# Designing a minibinder against polygalacturonase

The target is a polygalacturonase from rosids.

Target sequence: MAFTFNHQVLSQFWTQKLGPVMIVYQLAQAPPIYGLRMSLVALAMVLGKEQQEAGVQNVTVTAVTFTGTKNGVRIKSWGRPSNGFARNILFQHALMNNVDNPIIIDQNYCPDNNNCPGQASGVKISDVIYQDIHGTSATEVGVKLDCSSKNPCTGISLEDVKLIYKNQPAEASCANADGSASGFILPNSCLKT

Starting binder: MEETLKLIRKLVKERVLKILKALGQNPEFYQKLNVDEKNGIVIVKVYEVGEPEPMMIFKVEID

All structures and binding effects described here come from computation, and none has been measured.

## The helix and the pairing strand

With L23F/E53D/K59Y, predicted binding drops relative to the starting design, which is the first template. In the template, the binder's helical Leu23 rests against target Met45 and Val59, loop residue Glu53 forms salt bridges with target Lys70 and Arg74, and strand residue Lys59 pairs through its backbone with target Ser39. The mutant cannot be placed reliably, so added bulk and a shortened acid both remain suspects.

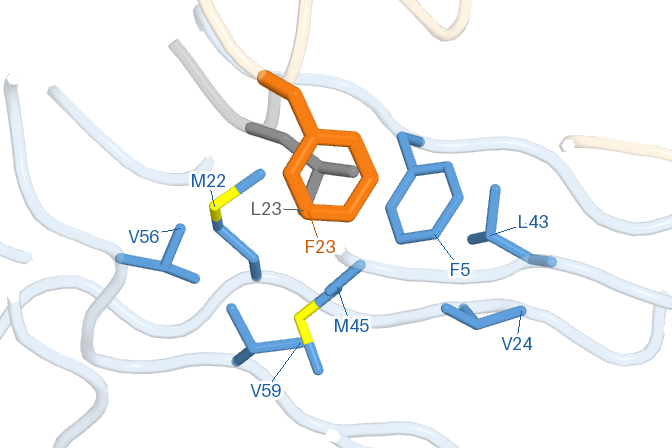
L23F near target Met45 and Val59, with the old side chain gray, the new one orange and target residues blue. Dashes in these pictures mark polar contacts in a single prediction; the discussion ignores those that don't recur across predictions.

For A22F/E61D, the prediction is a loss. The binder's Ala22 only grazes target Leu27, while Glu61 lies against target Arg37 and hydrogen-bonds to its backbone. A phenyl ring may crowd the helix face, but no dependable pose emerges to separate the changes.

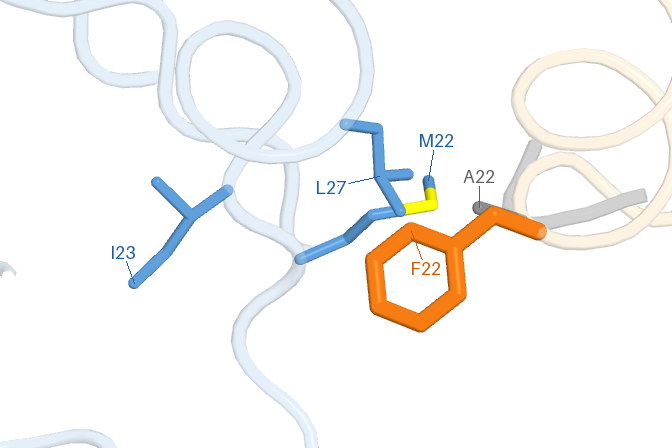
A22F beside target Met22, Ile23 and Leu27.

With M55Q/F58Y in the binder's third strand, binding is plausibly the same in the model. Gln55 keeps the backbone hydrogen bond to target Ala44, an interaction that needs no particular side chain. Tyr58 stays against target Leu40 and trades Met38 for Ser39, while binder Arg15 and Ile19 lose touch with target Leu27. The starting design remains the template.

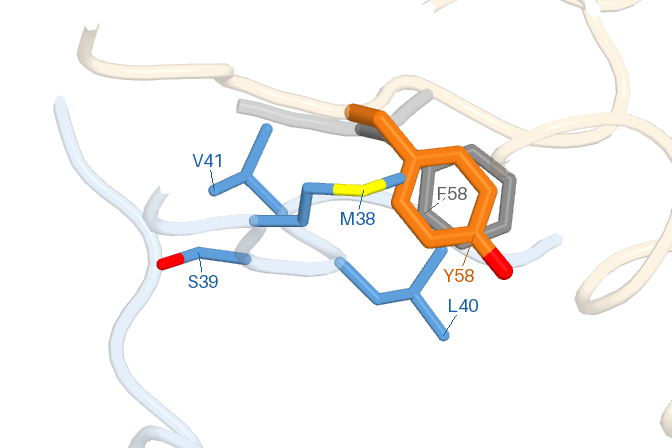
F58Y alongside target residues Met38 to Val41.

Next comes A22V, which is predicted to enhance binding. Valine settles against target Leu27, which alanine hardly reaches. A modest increase in hydrophobic size probably fills spare room, and the gain comes despite losses elsewhere, including the bridge from binder Glu53 to target Arg74. This mutant becomes the template.

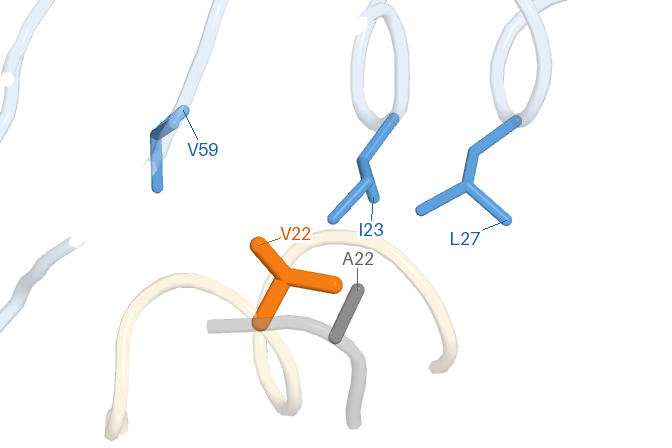
A22V with target Ile23, Leu27 and Val59.

## Around the target's lysines

One would expect E53R to bind far more weakly than the template. The binder's Glu53 forms a salt bridge with target Lys70, and arginine puts a positive charge in its place. The mutant has no trustworthy pose, but lost attraction and new repulsion are a reasonable inference from this single change.

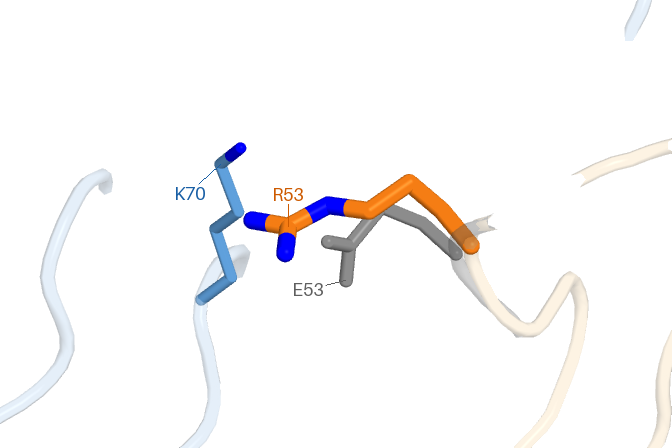
E53R near target Lys70, with the mutant laid onto the template's pose.

All told, I8F/V12S/E48Q is also predicted to bind far more weakly. In the template helix, Ile8 meets target Leu36 and Val12 meets target Met38. Glu48, on the binder's second strand, lies against target Val46 and bridges to Lys49 and Lys76. The changes enlarge one hydrophobic residue, make another polar and remove a charge, and without a reliable complex their effects cannot be untangled.

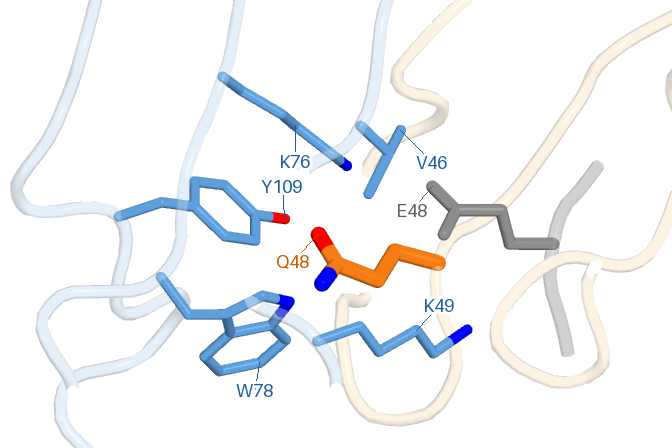
E48Q near target Val46, Lys49 and Lys76, with the mutant laid onto the template's pose.

Given E48Y/E51D, predicted binding rises sharply. Tyr48 gives up the salt bridges but keeps the contact with target Val46, a nonpolar partner suited to a ring. In the binder's loop, Asp51 preserves the glutamate's salt bridge to target Lys76 and hydrogen bond to Tyr109, and now also meets Trp78. The shorter acid may seat the loop more snugly, though neither change is tested alone. Contacts shift further away too, with binder Gln25 reaching target Val56. Both changes join A22V in the template.

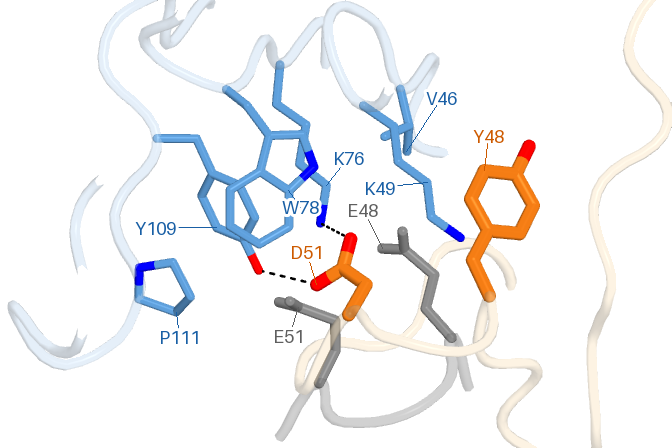
E48Y/E51D among target Val46, Lys49, Lys76, Trp78 and Tyr109.

The computed call for P52A/E61L is a loss. The binder's Pro52 sits against target Pro111, whereas alanine finds no lasting partner and may loosen the loop. Leu61 retains the backbone bond to target Arg37 and adds side-chain contact. Nearby in the loop region, binder Tyr48 and Val49 lose their hold on target Val46 and Lys49, which casts suspicion on the proline change without isolating it.

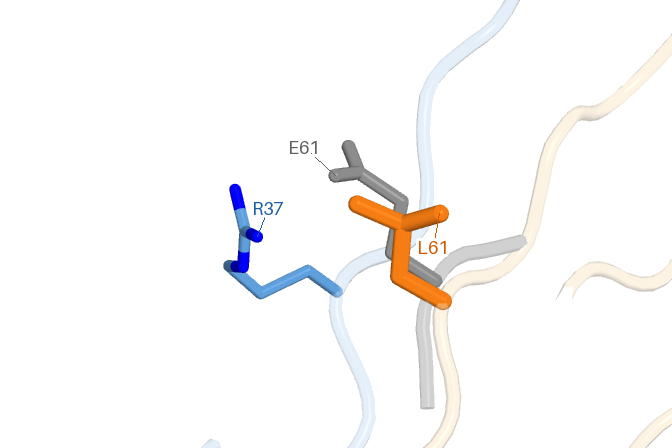
E61L beside target Arg37.

With Y48H/E53K in place, the binder plausibly binds worse, according to the model. His48 fails to maintain the tyrosine's contact with target Val46. Lys53 reaches target Tyr109 and Pro111 but forfeits the salt bridges that Glu53 makes to Lys70 and Arg74 in this template. That fits the earlier charge reversal, although the histidine may contribute as well.

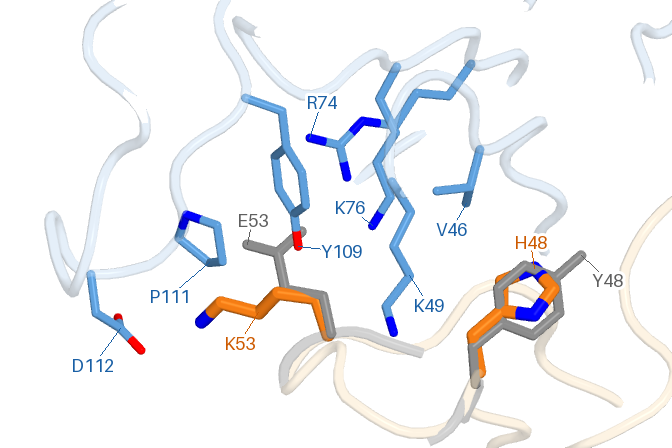
Y48H/E53K with target Val46, Arg74, Tyr109 and Pro111.

## The helix face and the binder's sheet

For R15K, the prediction is essentially no effect on binding. The binder's helical Arg15 lies against target Leu27 and Ala28, while lysine only brushes Leu27, Ala30 and Met38. The arginine's closer contact therefore seems to contribute little. The template is unchanged.

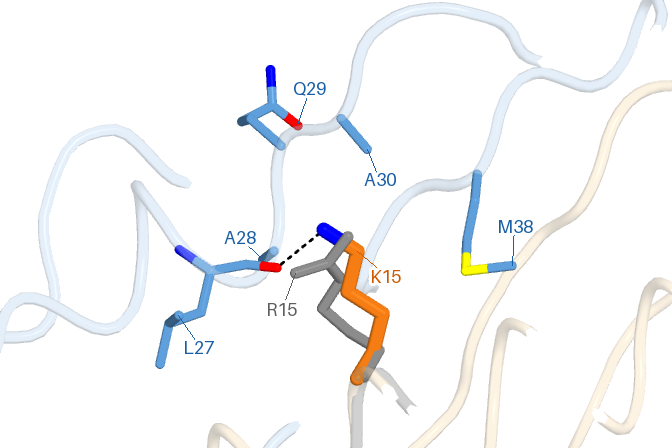
R15K near target Leu27, Ala28, Ala30 and Met38.

One would expect L7A/V49I to bind about as tightly as the template. Ala7 gives up most of the leucine's contact with target Tyr34 and Leu36, while Ile49 keeps the hydrogen bond from its backbone to target Lys49. Binder Ile19 gains contact with target Leu40. A large residue at position 7 appears dispensable, unless other effects compensate, and neither change is kept.

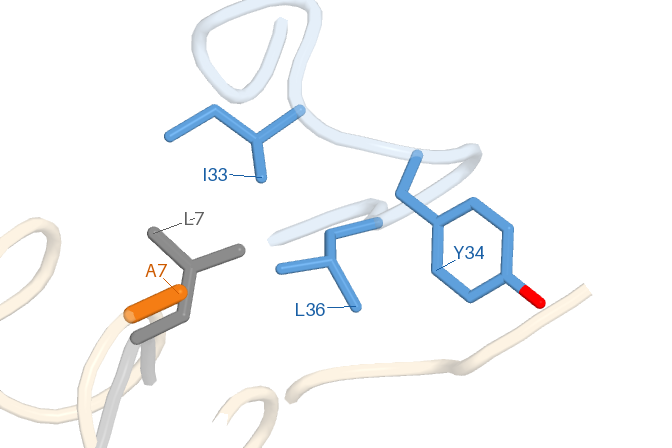
L7A beside target Ile33, Tyr34 and Leu36.

On balance, N34D is modelled to bind no differently. Position 34 lies on the binder's first strand, where neither asparagine nor aspartate makes a persistent target contact. The added charge presumably has no partner to act on, and it is not carried forward.

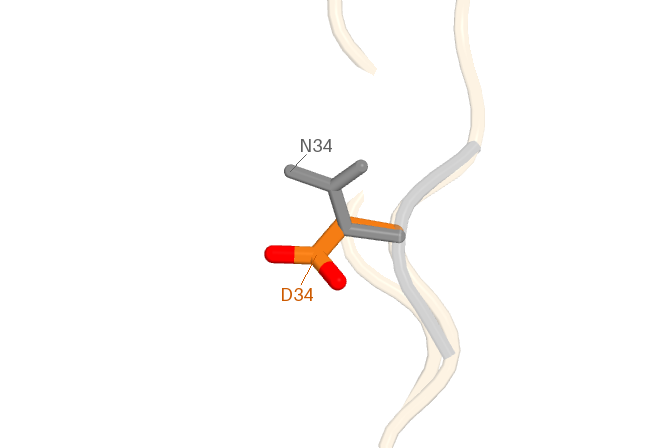
N34D, with no target residue close enough to be drawn.

Given F58Y alone, predicted binding stays level. As before, the binder's tyrosine keeps target Leu40 and exchanges Met38 for Ser39. This strand position seems to accept either aromatic ring, with no evident benefit from the hydroxyl. The template retains phenylalanine.

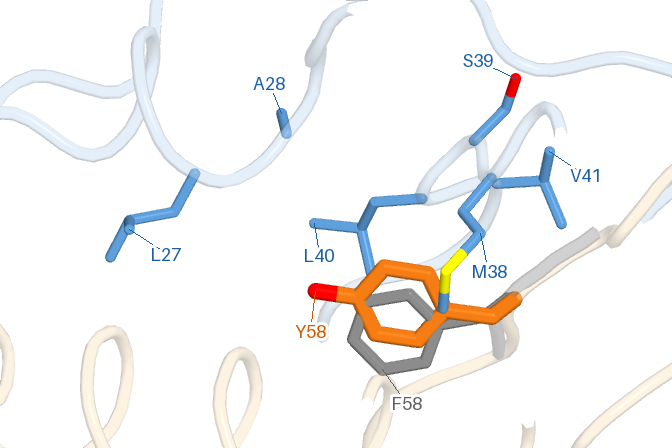
F58Y with target Met38, Ser39 and Leu40.

## The helix, loops and pairing strand together

The predicted result for L7M/Q25F is a large loss. Met7 meets target Tyr34 and Leu36 just as leucine does. In the loop after the binder's helix, however, Gln25 hydrogen-bonds to the backbone of target Val46 and touches Val56, and phenylalanine sustains neither interaction. Binder Ile19, Val22 and Lys59 also lose hydrophobic contacts. Removal of the amide is the likelier cause, though the pair does not prove it.

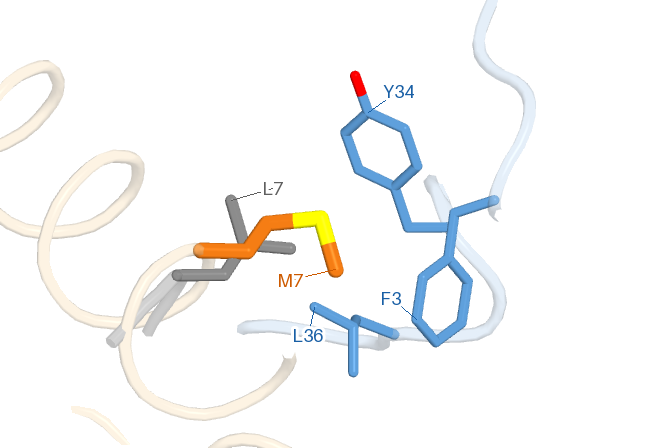
L7M beside target Phe3, Tyr34 and Leu36.

With R15F, binding is plausibly the same in the model. The binder's new ring leaves target Leu27 and Ala28 for Phe5, Phe13 and Met38. These are chemically suitable neighbors, but the exchange seems only to balance what is given up. The template keeps arginine.

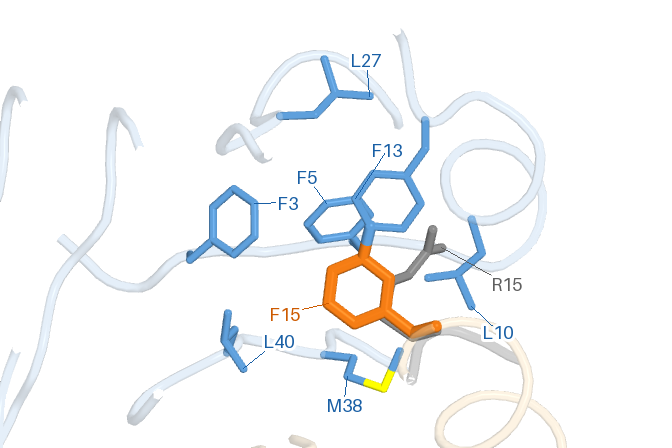
R15F among target Phe5, Phe13, Leu27 and Met38.

Next is L7I/E53L, predicted to reduce binding greatly. The binder's Ile7 keeps target Tyr34 but loses Leu36. Leu53 still touches target Tyr109, yet cannot form salt bridges with Lys70 and Arg74. Since even alanine seems tolerated at position 7, the missing acid is the more probable explanation.

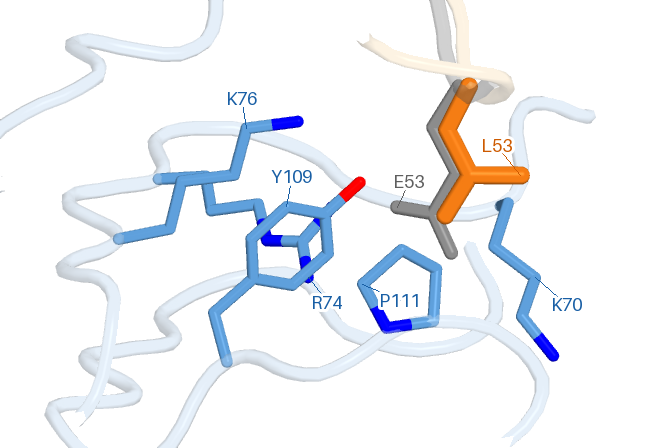
E53L near target Lys70, Arg74 and Tyr109.

One would expect L7V/R15K/I57V to bind more tightly than the template. In the binder's helix, Val7 makes only light contact with target Leu36, while Lys15 lies against target Leu27 and hydrogen-bonds to its backbone. On the pairing strand, Val57 preserves the isoleucine's backbone bonds and side-chain contacts with target Val41 and Ala42. The lysine's hydrogen bond may help, but R15K alone is neutral in prediction, so the gain can be credited only to the combination. All three changes are kept.

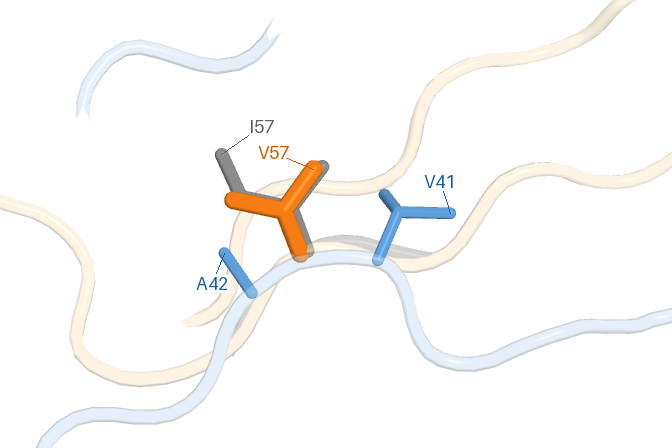
I57V against target Val41 and Ala42.

## What the target asks of a binder

The best design overall carries L7V/R15K/A22V/E48Y/E51D/I57V. It is predicted to bind far better than the starting design, with a confidently modelled interface.

Final binder: MEETLKVIRKLVKEKVLKILKVLGQNPEFYQKLNVDEKNGIVIVKVYYVGDPEPMMVFKVEID

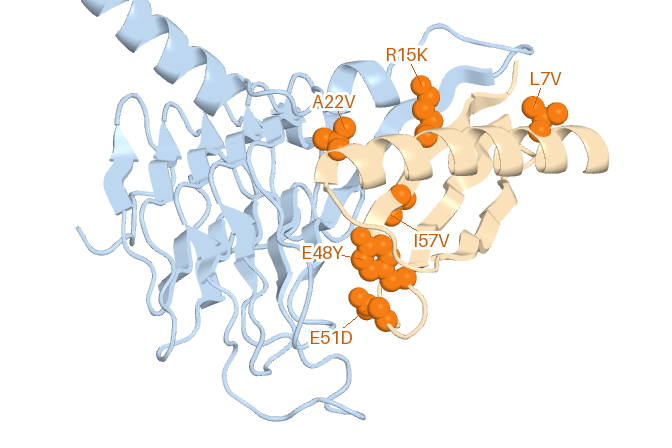
The whole final complex, with the target pale blue, the binder pale orange and side chains that differ from the start as orange spheres.

The predictions favor a binder strand, residues 55 to 63, that pairs through its backbone with the target between Gly35 and Ala44. Hydrophobic side chains at binder positions 56, 57, 58, 60 and 62 cover target Leu36, Met38 and Leu40 to Leu43. The helix adds a nonpolar face, with Ile8, Leu11 and Val12 against target Leu36 and Met38, Ile19 against Leu27, and Leu23 against Met45 and Val59. At binder position 22, valine is favored over alanine, while phenylalanine at 22 or 23 appears only in mutants that fare worse.

Beyond this hydrophobic surface, the models favor specific polar chemistry. Binder Glu53 answers target Lys70 and Arg74, and binder Gln25 offers a hydrogen bond to the backbone of target Val46. Tyr48 and Asp51 are favored as a pair, putting a ring against target Val46 and a short acid by Lys76, Trp78 and Tyr109, with binder Pro52 meeting target Pro111.

Binder positions 7, 15 and 34 look permissive, and 58 accepts phenylalanine or tyrosine. The clearest thing to avoid is losing or reversing the negative charge at 53. With less certainty, because the changes come in groups, the predictions also argue against shortening that acid, removing Pro52 or replacing Gln25 with a hydrophobic ring.